User: The target is a BolA family transcriptional regulator from a Marinimicrobia bacterium.

Target sequence: MIKEKIEQLIKDKINIKYIEIKDTSSQHTNHANYKGGSHLRMKIVSDDFINKSLIKRHQLIYSILDKFIQKEIHAVILKTYTIKEFENL

Starting nanobody, numbered sequentially along the chain: QVQLQESGGGLVQAGGSLRLSCTTSGFNVDDYVISWFRQAPGEEREFVGRIFGNDGSTRYADSVKGRFTISRDNAKNTFYLQMNSLKTEDTAVYYCAALDLLILRYYWGQGTQVTVSS

Co-folded model of the target and the binder:
């Protein structure tokens, strides 16, 4: 739901080779008082990152996702790679 | 630890000016985006403007363009919101927020009240 919407927003702006989004927190409706937002781990592989520093890559992703980060997402651990960088892992 | 503290709010006449301060600690400003938001009673929080820590570039909401300016003093770890030509519609609680660009997480100040009287 939120992950699918986020993925589509990123794909609309960035030419993505590979994207993975995992929710690393849980929201348990059976637990009293838990109303936290999502903690996400994201991996994004794209040659749109070529010649961009890590900070510039993250700024690009932030600019796409800012409305979600303000409300529905509490934190995103973001890993960004060019295709060549990803292949050399 | 990331900490943000707003100051400088108060009562001001329409057409007047006010400067808010956001004192920050616990982070490298180059890794953060500093934003100002505001919230009037009964309304959703509204983006006002932001400054990118790495290059100092700024962006503003259309409602405040030409009247509000964000600046920083790196020696004091302080960001400013200069508000000119104030209108009664600018009355709100103003929040400073820092976005950690490494983990894309906001940290929020407590807010400071700005009241613009006619």
């Amino acid at each position: 739901m939120i992950k699918e919407k986020i993925e589509q927003l990123i794909k609309d702006k960035i030419n993505i080779k590979y994207i993975e989004i995992k929710d690393t927190s849980s929201q348990h409706t059976n637990h009293a008082n838990y109303k936290g937002g999502s903690h996400l781990r994201m991996k994004i592989v794209s040659d749109d990152f070529i010649n961009k520093s890590l900070i510039k890559r993250h700024q690009l992703i932030y600019s796409i996702l800012d409305k979600f980060i303000q409300k529905e997402i509490h934190a995103v651990i973001l890993k960004t790679y060019t295709i060549k960088e990803f292949e050399n892992l | 630890q990331v900490q943000l503290q707003e100051s400088g709010g108060g009562l001001v006449q329409a057409g007047g000016s006010l400067r808010l301060s956001c004192t920050t600690s616990g982070f490298n400003v180059d890794d953060y985006v500093i934003s100002w938001f505001r919230q009037a009673p009964g309304e959703e929080r509204e983006f006002v403007g932001r400054i990118f820590g790495n290059d100092g570039s700024t962006r503003y909401a259309d409602s405040v363009k030409g009247r509000f300016t964000i600046s920083r003093d790196n020696a004091k770890n302080t960001f400013y919101l200069q508000m000119n030509s104030l209108k009664t519609e600018d009355t709100a609680v103003y929040y400073c927020a820092a976005l950690d660009l490494l983990i894309l997480r906001y940290y929020w100040g407590q807010g400071t009240q700005v009241t613009v009287s006619s």

Advisor: Every verdict on binding, like every structure, comes from computed prediction rather than measurement.

User: Does changing the binder's Tyr106 to Gln push affinity up or down?

Advisor: Far down, in the prediction. In CDR3, Tyr106 hydrogen-bonds to target Tyr62 and Asp66 and rests against Ile69 and Gln70. With glutamine, the binder cannot be placed reliably, perhaps because a shorter, flexible side chain cannot replace the ring. The starting design remains the parent sequence.

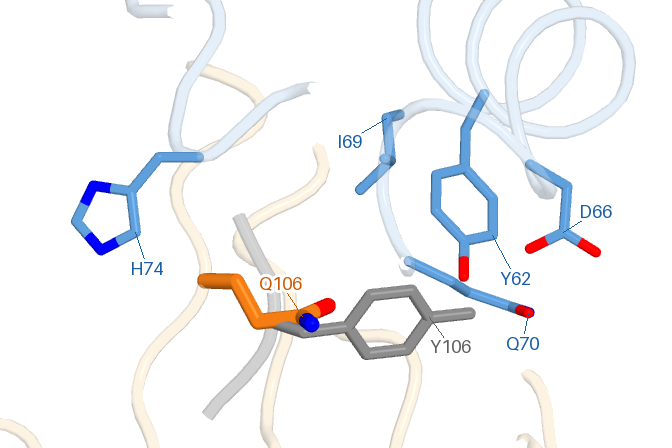
Binder Tyr106 to Gln, with the old side chain gray, the new one orange, and target Tyr62, Asp66, Ile69, Gln70 and His74 blue. Throughout, dashed lines are the polar contacts of just the one model drawn; the text follows the consensus of the predictions, so the two can differ.

User: Does the Asp31 to Tyr candidate bind more tightly than the parent sequence?

Advisor: Yes, more tightly, as modelled. Either residue at this CDR1 position touches target Ile55, but an aromatic ring probably suits that nonpolar neighbour better than a carboxylate. The substitution is kept, although binder Glu44 loses its salt bridge to target Lys71 and binder Leu101 loses contact with Ile55.

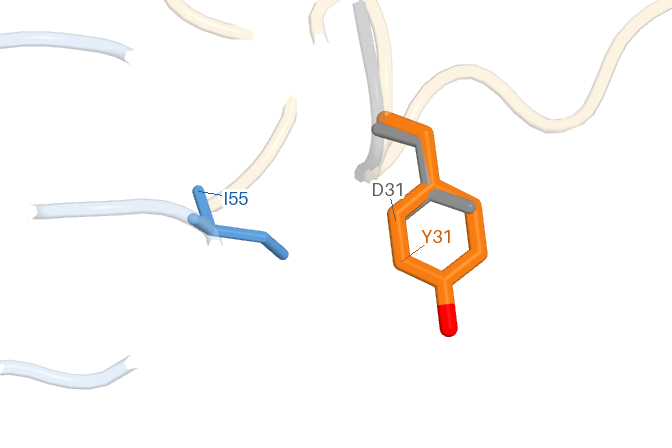
Binder Asp31 to Tyr beside target Ile55.

User: Classify the effect of Phe52 to Arg on affinity: enhancing, neutral or detrimental?

Advisor: Predicted to be strongly detrimental. Phe52 in CDR2 lies against target Gln59, whereas arginine yields no dependable complex. A flexible, charged chain may be a poor replacement for that flat surface, so phenylalanine stays.

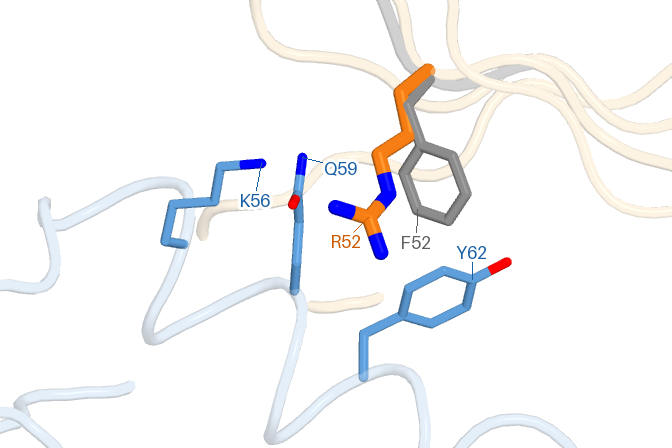
Binder Phe52 to Arg, overlaid on the parent pose, with target Lys56, Gln59 and Tyr62.

User: Tag the Val29 to Ile candidate as better, worse or a tie.

Advisor: A predicted tie. Neither side chain at this CDR1 position holds a lasting target contact. Binder Glu44 regains its salt bridge to target Lys71 without evident benefit, and valine is retained.

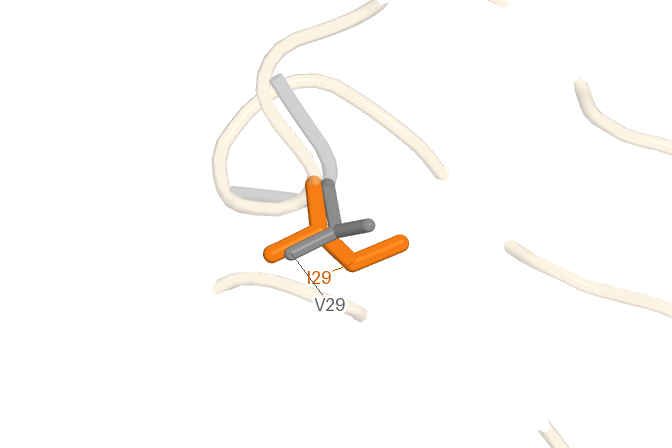
Binder Val29 to Ile, with no target residue near enough to draw.

User: Estimate whether Tyr106 to Glu improves, impairs or maintains binding.

Advisor: It is expected to impair binding severely. No trustworthy arrangement emerges, so tyrosine stays. Glutamate removes the ring lying against target Asp66, Ile69 and Gln70, and its charge may also repel Asp66.

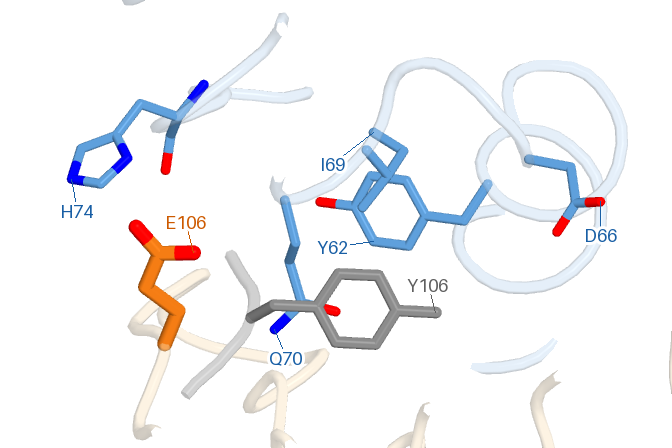
Binder Tyr106 to Glu among target Tyr62, Asp66, Ile69, Gln70 and His74.

User: Does Val33 to Trp improve recognition of the target?

Advisor: No, predicted recognition worsens greatly. The small CDR1 valine sits against target Tyr62. Tryptophan leaves the binding mode uncertain, plausibly by crowding that spot, and is not kept.

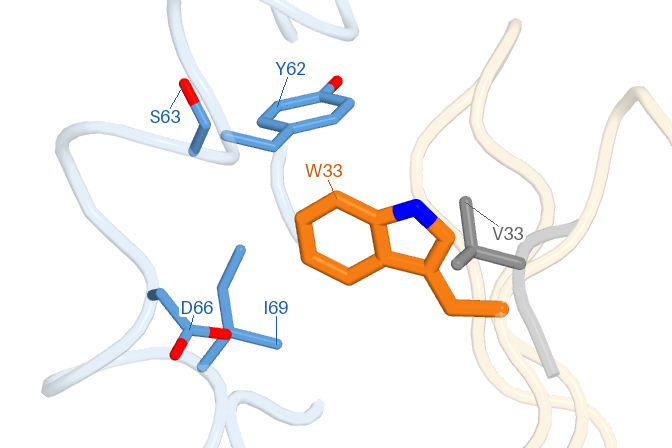
Binder Val33 to Trp with target Tyr62, Ser63, Asp66 and Ile69.

User: In your view, does Asn54 to Asp move affinity up or down?

Advisor: Up, according to the prediction. This CDR2 residue preserves its contact with target Ile55 and hydrogen bond to Gln59, and adds a salt bridge to Lys56. Complementary charge without extra bulk probably explains the gain. Binder Arg50 also settles against target Tyr62. Asp54 joins Tyr31 in the parent sequence.

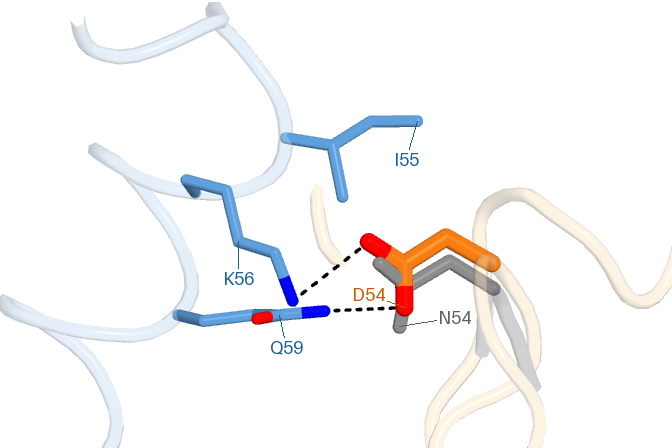
Binder Asn54 to Asp with target Ile55, Lys56 and Gln59.

User: Does the Tyr106 to Trp candidate hold the target more tightly than this parent sequence?

Advisor: No, it is modelled to bind far less tightly. Tyrosine nestles among target Tyr62, Asp66, Ile69 and Gln70, while tryptophan gives no convincing placement. Aromatic character alone seems insufficient when the ring is larger and lacks the hydroxyl. Tyrosine stays.

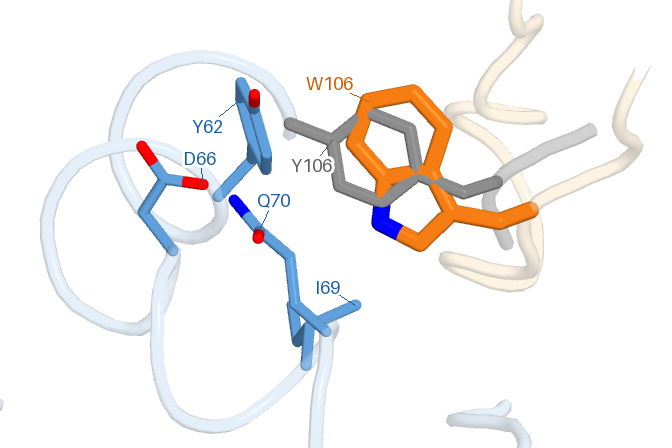
Binder Tyr106 to Trp with target Tyr62, Asp66, Ile69 and Gln70.

User: Is Tyr106 to Asn enhancing, neutral or detrimental?

Advisor: Sharply detrimental to computed affinity, so it is dropped. The complex is no longer well defined. Asparagine can form hydrogen bonds, but is probably too short to reach target Tyr62 and Asp66 as tyrosine does.

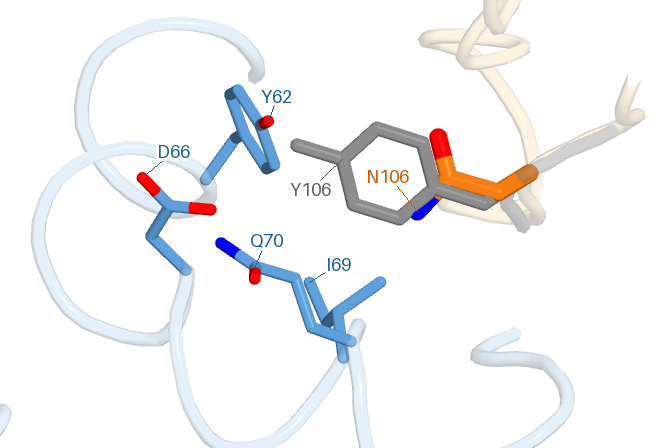
Binder Tyr106 to Asn with target Tyr62, Asp66, Ile69 and Gln70.

User: Better, worse or a tie for Tyr106 to Phe?

Advisor: Much worse, by prediction. Phenylalanine removes only the hydroxyl that bonds to target Tyr62 and Asp66, yet the binder's position becomes unreliable. This suggests the hydroxyl itself matters, and the parent sequence keeps it.

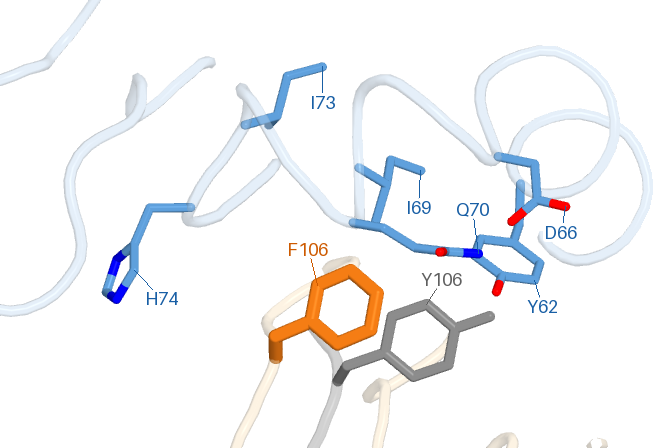
Binder Tyr106 to Phe with target Tyr62, Asp66, Ile69, Gln70, Ile73 and His74.

User: Would you expect Asp100 to Arg to improve, impair or maintain binding?

Advisor: It is expected to maintain binding. Neither residue at this CDR3 position consistently touches the target, which may be why charge reversal is tolerated. The backbone hydrogen bond with target Val76 shifts from binder Ile103 to Leu104. Without a gain, Asp100 stays.

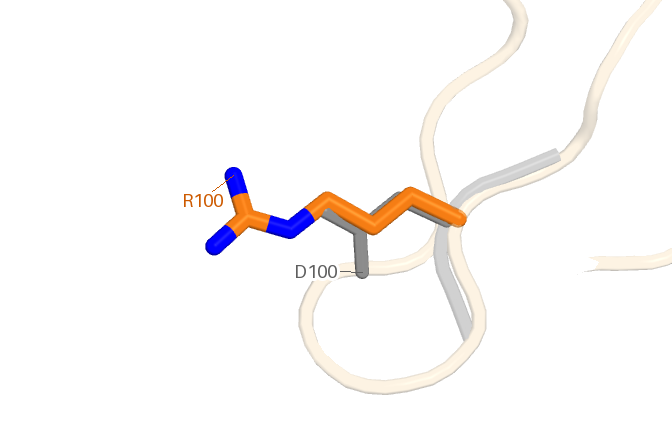
Binder Asp100 to Arg, with no target residue close enough to show.

User: Does Arg50 to Lys confer better recognition?

Advisor: Yes, modelled recognition improves, and lysine is carried forward. In CDR2 it keeps arginine's hydrogen bond to target Tyr62, but gives up the packing against that residue and the salt bridge to Asp66. Binder Tyr106 also loses its hydrogen bond to Tyr62. These losses do not explain the improvement.

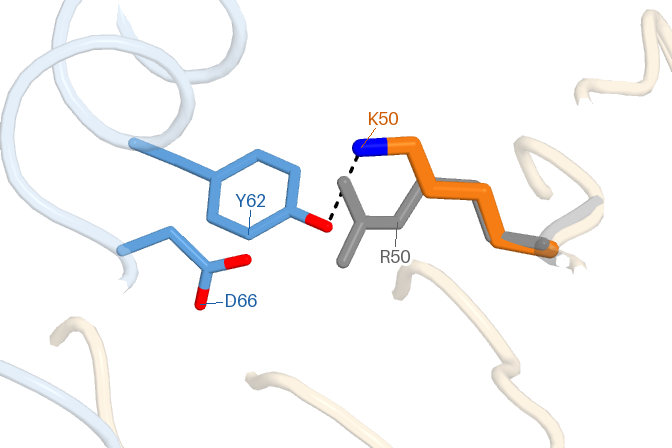
Binder Arg50 to Lys with target Tyr62 and Asp66.

User: Which way does Leu104 to Thr push affinity?

Advisor: Steeply down, as computed. Leu104 in CDR3 fits against a hydrophobic patch formed by target Tyr62, Ile69, Val76 and Leu78. Threonine produces no credible complex, probably being too small and polar for this surface, so leucine remains.

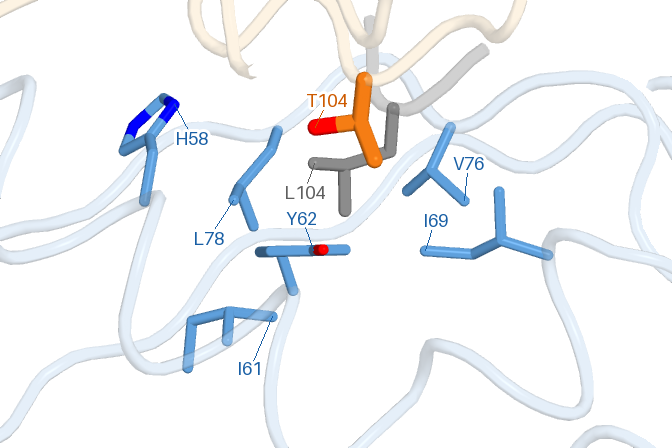
Binder Leu104 to Thr, overlaid on the parent pose, with target His58, Ile61, Tyr62, Ile69, Val76 and Leu78.

User: Does the Asp54 to Trp candidate bind more tightly than the parent sequence?

Advisor: No, far less tightly in the prediction. Aspartate touches target Ile55, pairs with Lys56 and hydrogen-bonds to Gln59. Tryptophan leaves the placement in doubt, possibly through both lost charge and added bulk, and is discarded.

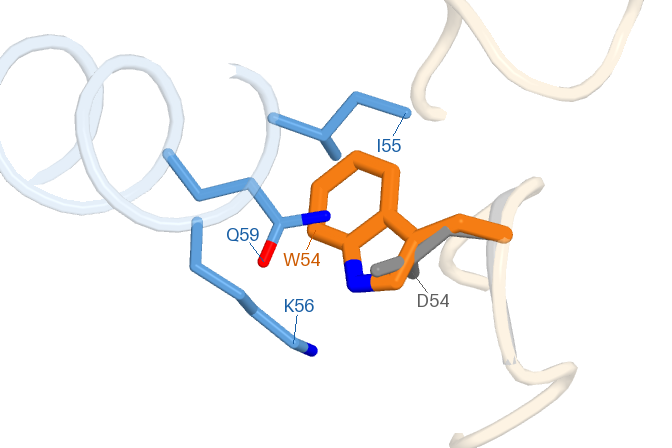
Binder Asp54 to Trp, overlaid on the parent pose, with target Ile55, Lys56 and Gln59.

User: How would you classify Phe52 to Gln: enhancing, neutral or detrimental?

Advisor: Highly detrimental to predicted affinity. Glutamine hydrogen-bonds to target Gln59 where phenylalanine lies against it. Together with the arginine result, this suggests that a polar contact cannot replace the ring's packing. Phe52 stays.

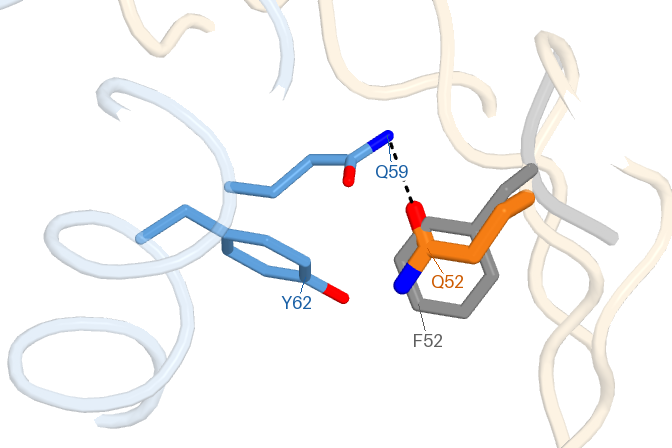
Binder Phe52 to Gln with target Gln59 and Tyr62.

User: Which tag fits Leu104 to Val: better, worse or tie?

Advisor: Worse, by a wide predicted margin. Valine still touches target Ile69, Val76 and Leu78 but loses Tyr62. A new backbone hydrogen bond to Val76 does not compensate, nor does a hydrogen bond from binder Arg105 to target His74. Leucine stays, and its reach and shape appear to matter alongside its hydrophobicity.

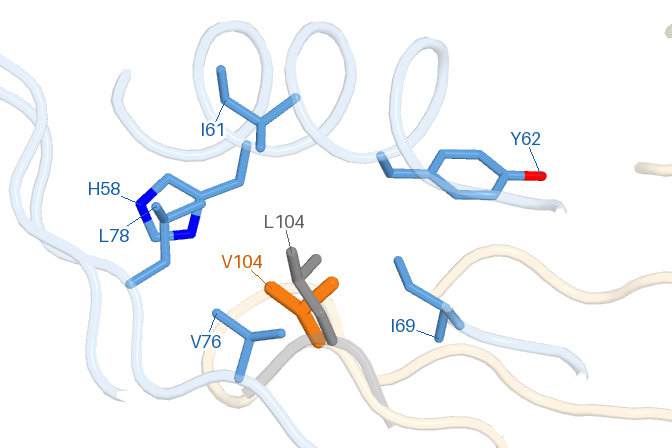
Binder Leu104 to Val with target His58, Ile61, Tyr62, Ile69, Val76 and Leu78.

User: Is Thr58 to Ile likely to improve, impair or maintain binding?

Advisor: Predicted binding is about the same. Neither residue at this CDR2 position makes a persistent target contact, and the parent sequence is unchanged.

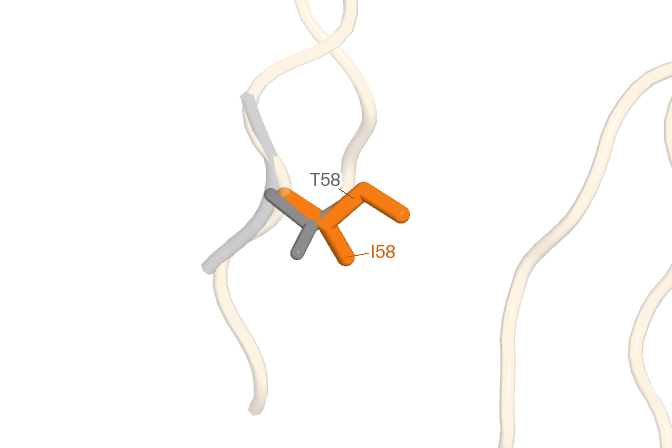
Binder Thr58 to Ile, with no target residue near enough to draw.

User: Which design comes out best overall?

Advisor: The one combining Asp31 to Tyr, Asn54 to Asp and Arg50 to Lys. It is predicted to bind far better than the starting nanobody, with a confidently modelled interface.

Final sequence: QVQLQESGGGLVQAGGSLRLSCTTSGFNVDYYVISWFRQAPGEEREFVGKIFGDDGSTRYADSVKGRFTISRDNAKNTFYLQMNSLKTEDTAVYYCAALDLLILRYYWGQGTQVTVSS

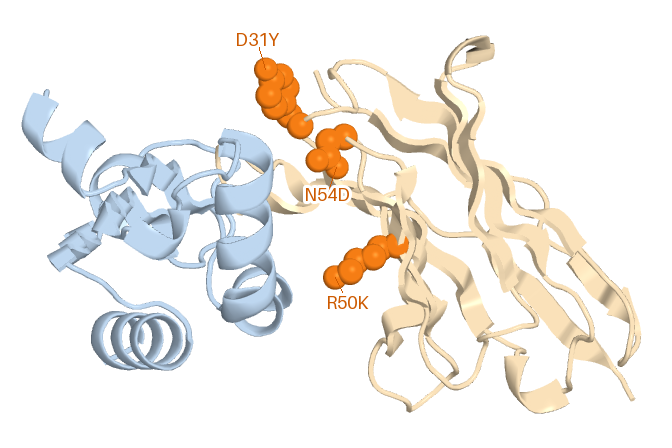
The whole final complex, with the target pale blue, the binder pale orange and the substituted side chains as orange spheres.

User: What does this target want from a binder?

Advisor: In CDR3, the predictions favor tyrosine at 106, with its ring against target Ile69 and Gln70 and its hydroxyl bonded to Asp66. They favor leucine at 104, spanning target Tyr62, Ile69, Val76 and Leu78. Nearby, binder Leu102 and Ile103 pair through their backbones with the target strand at Leu78 and Val76, and binder Leu101 lies along the helix at His58, Gln59 and Tyr62, though no candidate tests those binder positions.

In CDR2, they favor a compact acid at 54 facing target Lys56, phenylalanine at 52 against Gln59 and, for unclear reasons, lysine over arginine at 50. In CDR1, they prefer tyrosine to aspartate at 31 beside target Ile55, and a small nonpolar residue at 33 beside Tyr62.

They argue against replacing binder Tyr106 even with another aromatic, shortening Leu104, swapping Phe52 for a flexible polar chain, or putting tryptophan at 33 or 54. The substitutions at 29, 58 and 100, which lack stable target contacts, bring no predicted gain.